Engineer: How does a small helical binder cover a greasy patch that has charged side chains and a loop along its rim? That is the site on our target, an ASCH domain-containing protein from the Terrabacteria group.

The target sequence is MAAIDVLRLHAAELAAALSADAEVLEEGDRLFVLLSKVSLPQGRFAVAASDVLFIGDKQYPLSSMDMFWVEREVVQPDGSVPQNADSIEQYLGRAWRRFSWHRNGVWRVDGNPLLDHFAFFEARLADVR

The starting 63-residue minibinder is NEIERLEKKIKEYKKLLKDYENGTDAKGEYSEAQRAARADILRKVIARLEKQLKEAKAKEAAQ

Predicted structure:
Amino acid sequence: MAAIDVLRLHAAELAAALSADAEVLEEGDRLFVLLSKVSLPQGRFAVAASDVLFIGDKQYPLSSMDMFWVEREVVQPDGSVPQNADSIEQYLGRAWRRFSWHRNGVWRVDGNPLLDHFAFFEARLADVR
Amino acid sequence: NEIERLEKKIKEYKKLLKDYENGTDAKGEYSEAQRAARADILRKVIARLEKQLKEAKAKEAAQ
């Protein structure tokens, strides 16, 4: 089964658990998971929700994902840029704010590693300043 | 079949959930907060799968 097909199955499970929309896209050698209108920690950012992008490659699930991307507007309430989030990158014809945080711990390929990556995303956003 | 697929996936995910809840991940690299976050999303996924399994079993019994 091709990497994109595995990622689509994993993204569908994540989307169902979140009651949210997820889309898997391919550009070149990259695979993208686009989550729509993910709620952000209340009061921690200038906006209440954001689209979220995870980026992998065609070795998924054996290859890991790292970092995450959100809408440019995901800044502190006072407008300041969050720690390790000053990079803006272009993907899928859109500008994205990169949160340059790296995973701690083992990339587990059993089950659905996209669930682990989403948990990393949520935990980091809850703590970042 | 759908019932067998769902039962296998639920069993797999419950095993992963137990590892996170007990802190028995193989290398001990996750913090308590990281384990809690992972367990939370697994509970949501398992709940959805169990609902699907119940519906699949009800459909089979109704034929």

Analyst: It has to bury nonpolar surface without stranding charges away from water. The structures here are computed, so every effect on binding is a prediction rather than a measurement. Residues are the binder's unless we call them the target's.

Engineer: Loop residue E29 grazes target G105, while R48 in helix 2 hydrogen-bonds to the target's S19 and A16 backbone. Is E29G/R48H tolerated without loss of affinity?

Analyst: Yes, and predicted affinity even improves, so this becomes the working design. G29 has no lasting contact and H48 rests on target A16. G28 gains a backbone hydrogen bond with target V106, and Y30 meets target G105. Glycine may let the loop settle, though neither mutation is isolated.

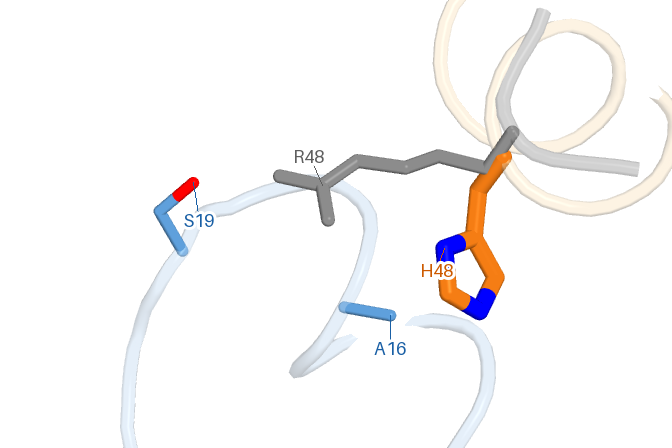
R48H beside target A16 and S19, with the old side chain gray, the new one orange and target residues blue. Here and below, any dashes link polar atoms that lie close in one sampled model; the description keeps to bonds found in a majority of the models.

Engineer: Y30 also hydrogen-bonds to the target's V106 backbone, and K44 in helix 2 touches target A17. How would you categorise Y30S/K44Y?

Analyst: Strongly affinity-reducing, by prediction. The mutant has no reliable bound arrangement. Serine probably lacks tyrosine's reach, but the added bulk at 44 could also matter.

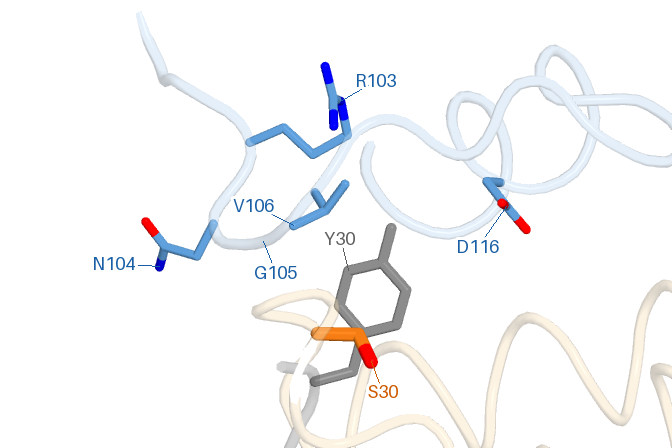
Y30S overlaid on the earlier pose, near target G105 and V106.

Engineer: K9 in helix 1 forms a salt bridge with target E13, as R38 in helix 2 does with target D116. Does K9W/R38M bind better?

Analyst: No, it is predicted to bind far worse, and its placement is uncertain. Losing both charge pairs at once is a plausible cause.

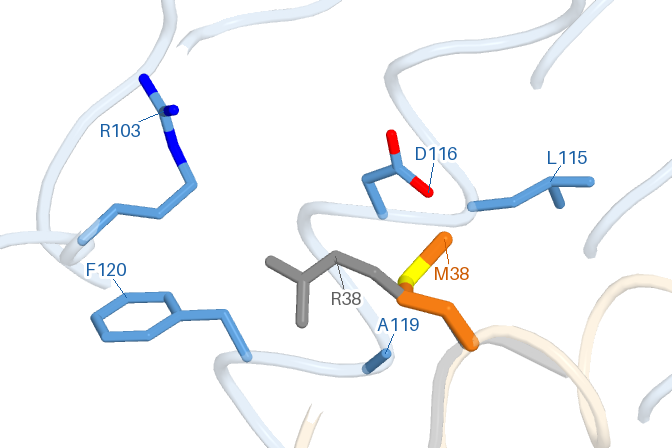
R38M overlaid on the earlier pose, near target R103 and D116.

Engineer: Would R38K alone, at that same contact with target D116, bind better or worse than the working design?

Analyst: Better in the prediction, and it carries forward. K38 lies against target D116 and A119 without the salt bridge, and A37 now reaches target A119. The slimmer side chain may let the helix sit closer.

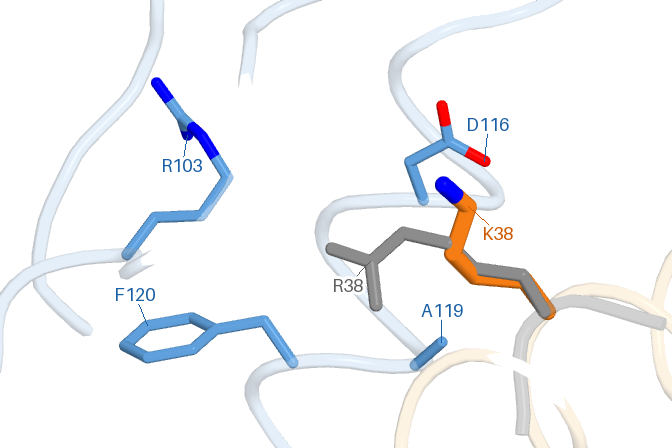
R38K with target D116, A119 and F120.

Engineer: Loop residue K27 has no steady partner, and H48 rests on target A16. What's the verdict on K27M/H48R?

Analyst: Unfavourable, with weaker predicted binding. M27 only brushes target V106, and R48 stays on target A16. E12 gains a hydrogen bond to the target's G111 backbone but nears the acidic target D110. Repulsion may contribute, but the contacts give no clear explanation.

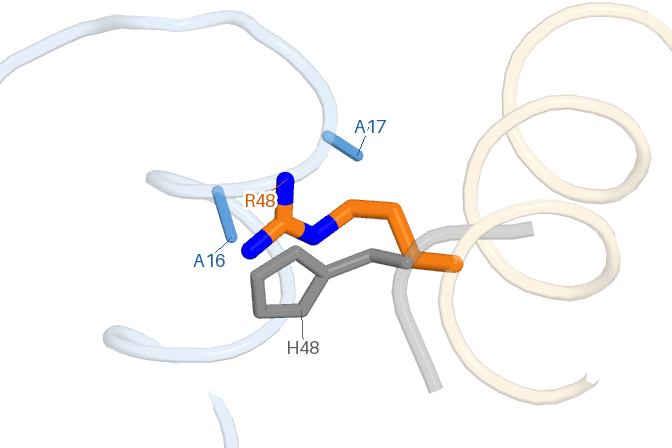
H48R beside target A16 and A17.

Engineer: G29 skims target N104 and G105, and L42 in helix 2 skims target L115. Is G29E/L42F tolerated?

Analyst: No, much of the predicted affinity is lost. Yet E29 packs against target G105 and F42 against target L115. Lost loop flexibility, extra bulk or K38's new proximity to the positive target R103 might outweigh that packing.

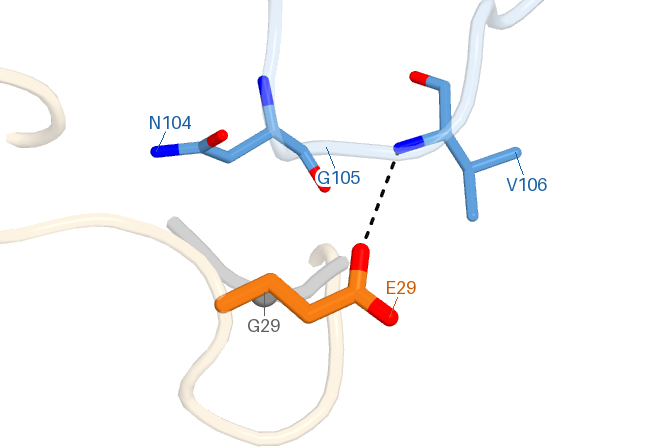
G29E beside target N104, G105 and V106.

Engineer: Y13 in helix 1 hydrogen-bonds to target E13 and lies against it and target G111. G28 grazes target V106, and K44 touches target A17. Which category fits Y13R/G28M/K44L?

Analyst: Sharply affinity-reducing, as modelled, with no dependable pose. Losing a ring that both packs and hydrogen-bonds could be costly, but three mutations share the blame.

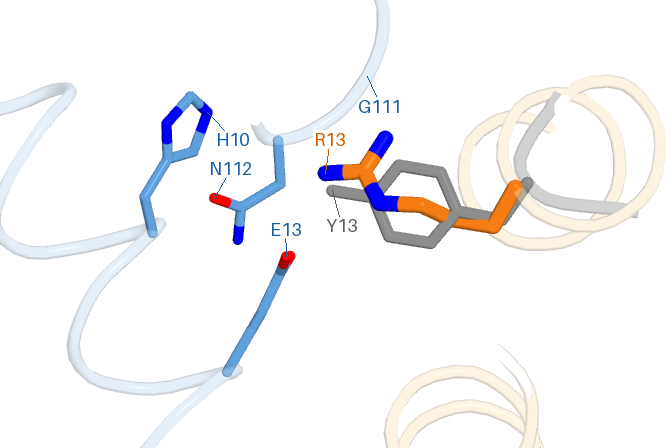
Y13R overlaid on the earlier pose, near target E13 and G111.

Engineer: D19 in helix 1 pairs with the charge of target R108. I41 in helix 2 sits on target L115, F118 and A119. Does D19N/I41M bind better?

Analyst: No, computed binding is worse. Neutral N19 loses the salt bridge, M41 keeps only target L115 and F118, and Y20 and K38 lose contacts with target D116. Either the missing charge or the more flexible methionine could unsettle the fit.

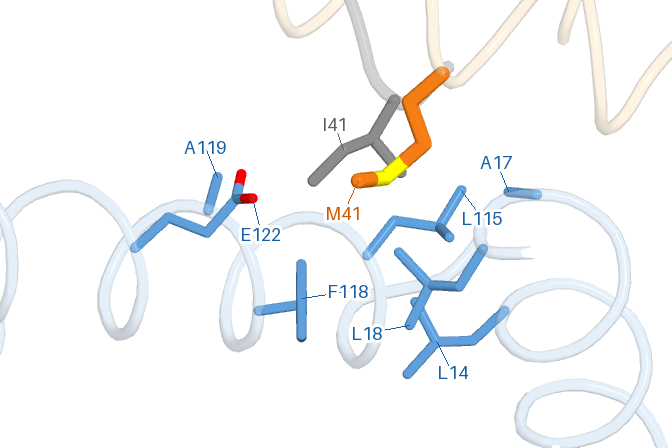
I41M among target L115, F118 and A119.

Engineer: L16 in helix 1 lightly touches target R108, D110 and G111, and loop residue D25 forms a salt bridge with target R108. Would L16Y/D25Y bind better or worse?

Analyst: Far worse than the working design, by prediction, with no trustworthy pose. Two large rings may crowd the target's loop, and a charge partner disappears.

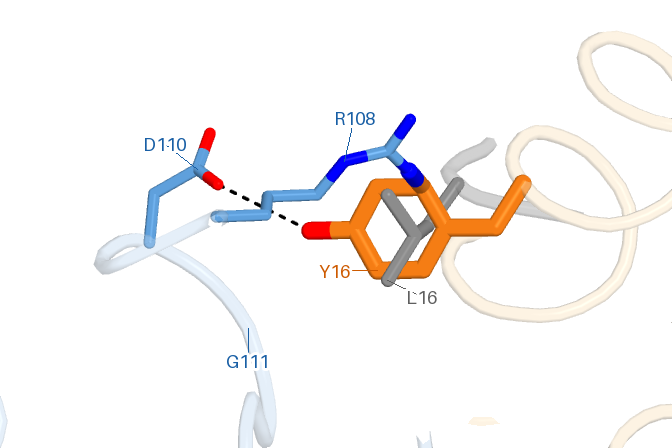
L16Y near target R108, D110 and G111.

Engineer: Y20 in helix 1 hydrogen-bonds to target D116, K38 lies on target D116 and A119, and H48 on target A16. What's the verdict on Y20K/K38E/H48Q?

Analyst: Favourable: predicted binding improves, and all three join the working design. K20 forms a salt bridge with target D116, perhaps offsetting the like charge of E38, which keeps its packing there. Q48 stays on target A16. Q34 gains target F120 and I41 gains target L14, while Y30 lets go of the target's loop. No single mutation can take the credit.

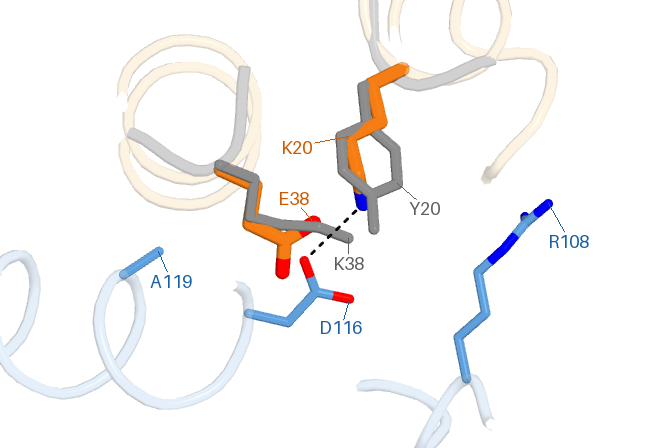
K38E and Y20K with target R108, D116 and A119.

Engineer: Q34 in helix 2 now leans on target F120. Is Q34E tolerated?

Analyst: Yes, with predicted affinity about unchanged, so Q34 stays. E34 shifts to target A123, and E38 gains a salt bridge with target R103. That pairing may merely repay the cost of shedding water.

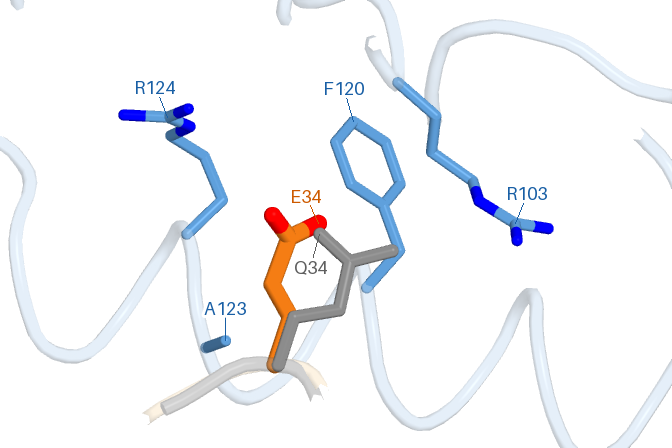
Q34E near target R103, F120 and A123.

Engineer: With Q34 on target F120 and I41 on target L14, L18, L115 and F118, how would you categorise Q34E/I41V?

Analyst: Affinity-neutral in the prediction, and not kept. E34 just grazes target F120, while V41 covers target L115, F118 and A119. Since Q34E alone is neutral, valine seems an adequate substitute, perhaps because it branches like isoleucine.

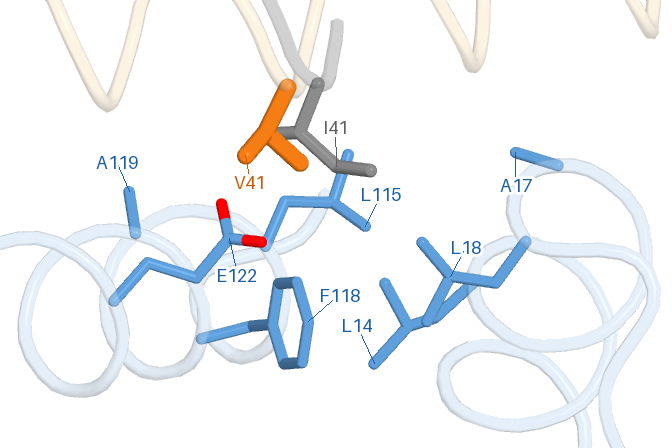
I41V among target L14, L18, L115, F118 and A119.

Engineer: A39 and A47 in helix 2 make no lasting target contact. Does A39I/A47K bind better?

Analyst: Yes, it is expected to, and both mutations carry forward. Neither new residue holds a target contact, and D25 loses some packing against target R108, so the contacts don't explain the gain.

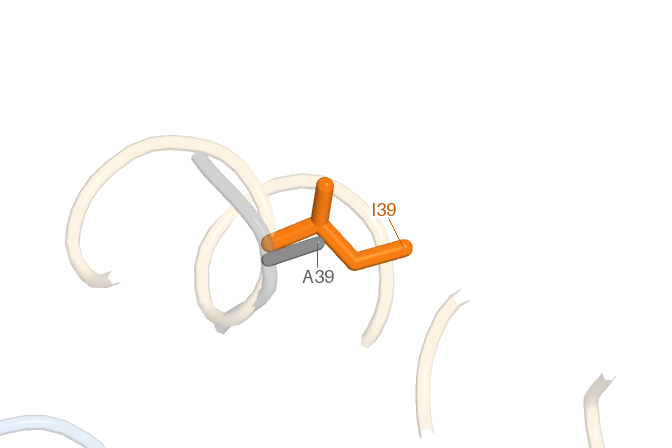
A39I, with no target residue close enough to draw.

Engineer: E38 lies against target A119 and the like-charged target D116. Would E38D bind better or worse?

Analyst: Far worse, as computed, and the mutant cannot be placed reliably. The charge is the same, so aspartate's shorter reach or its poorer fit in a helix is the likely cause.

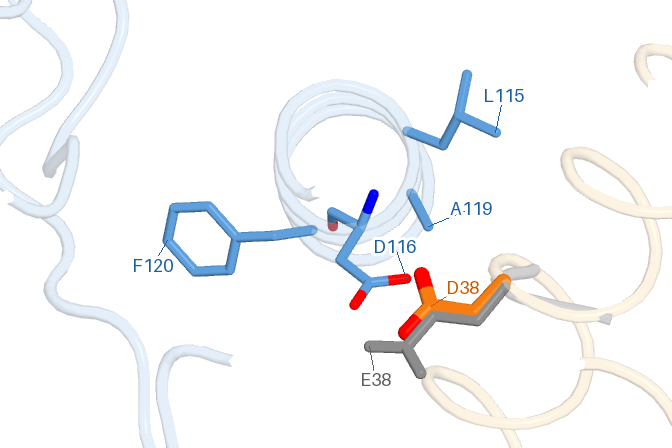
E38D overlaid on the earlier pose, near target D116 and A119.

Engineer: Y13 still holds target E13 and G111, and L16 brushes target R108, D110 and G111. What's the verdict on Y13W/L16A?

Analyst: Unfavourable, with much weaker predicted binding and no convincing pose. Tryptophan is bulkier and lacks the hydroxyl, while alanine removes most of leucine's surface. Either could be responsible.

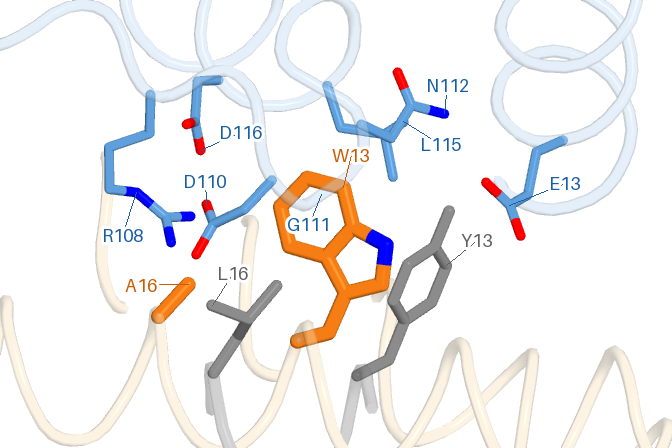
Y13W and L16A near target E13, R108, D110 and G111.

Engineer: E38 remains on target D116 and A119, and K44 now only skims target A17. Is E38R/K44R tolerated?

Analyst: Yes, modelled affinity is about the same, and the working design stands. R38 forms a salt bridge with target D116, R44 hydrogen-bonds to the target's A17 backbone, and G28 and Y30 bond to target V106. But K20 loses its own bridge to target D116, so gains and losses may cancel.

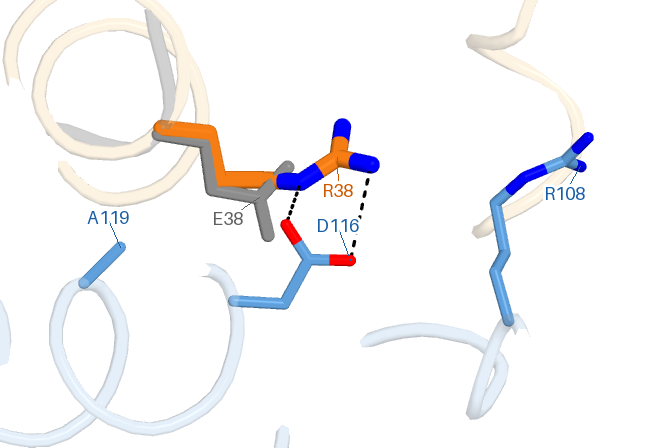
E38R with target R108, D116 and A119.

Engineer: Starting from those same contacts of E38 and K44, how would you categorise E38Y/K44M?

Analyst: Affinity-reducing, by prediction. Y38 covers target L115, D116 and A119, and M44 meets target A17. However, K20 loses its salt bridge, I41 loses target L18 and V45 loses target A17. The new packing may displace more useful contacts.

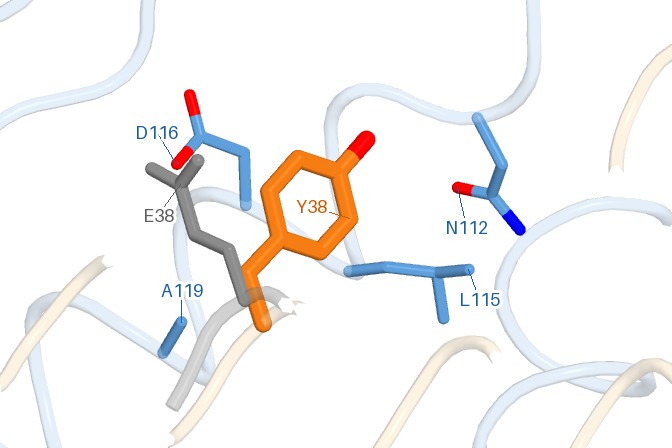
E38Y with target L115, D116 and A119.

Engineer: Which design comes out best overall?

Analyst: The one carrying Y20K/E29G/R38E/A39I/A47K/R48Q relative to the start. It is predicted to bind far better than the starting design, with a confidently modelled interface.

Its sequence is NEIERLEKKIKEYKKLLKDKENGTDAKGGYSEAQRAAEIDILRKVIKQLEKQLKEAKAKEAAQ

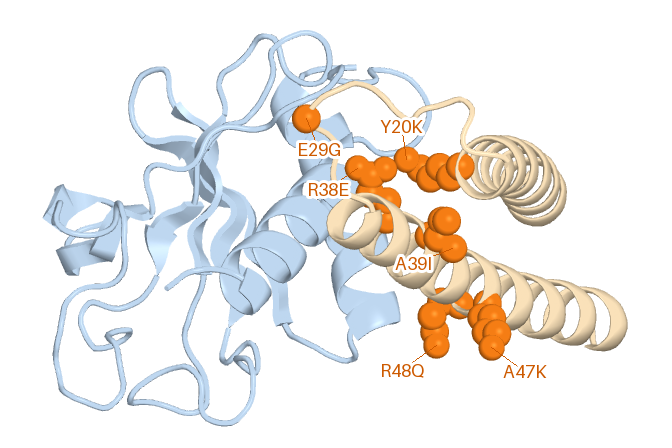
The final complex, with the target pale blue, the binder pale orange and side chains that differ from the start as orange spheres.

Engineer: So what does this target want from a binder?

Analyst: The predictions favour branched hydrophobic side chains at the centre: isoleucine or valine at 41 against target L115 and F118, with V45 alongside and small A37 on target A119. Around them, they favour K9 paired with target E13, K20 with target D116 and D25 with target R108, plus a tyrosine at 13 that both packs and hydrogen-bonds. Most of that evidence comes from combined mutations, so the individual roles are inferred.

Position 38 appears to suit a long, flexible, charged side chain, with either sign workable depending on its neighbours. Aspartate there is the clearest thing to avoid. The predictions also lean toward keeping the loop glycines and against swapping rim charges for bulky hydrophobic groups, and they show that an extra contact need not mean tighter binding.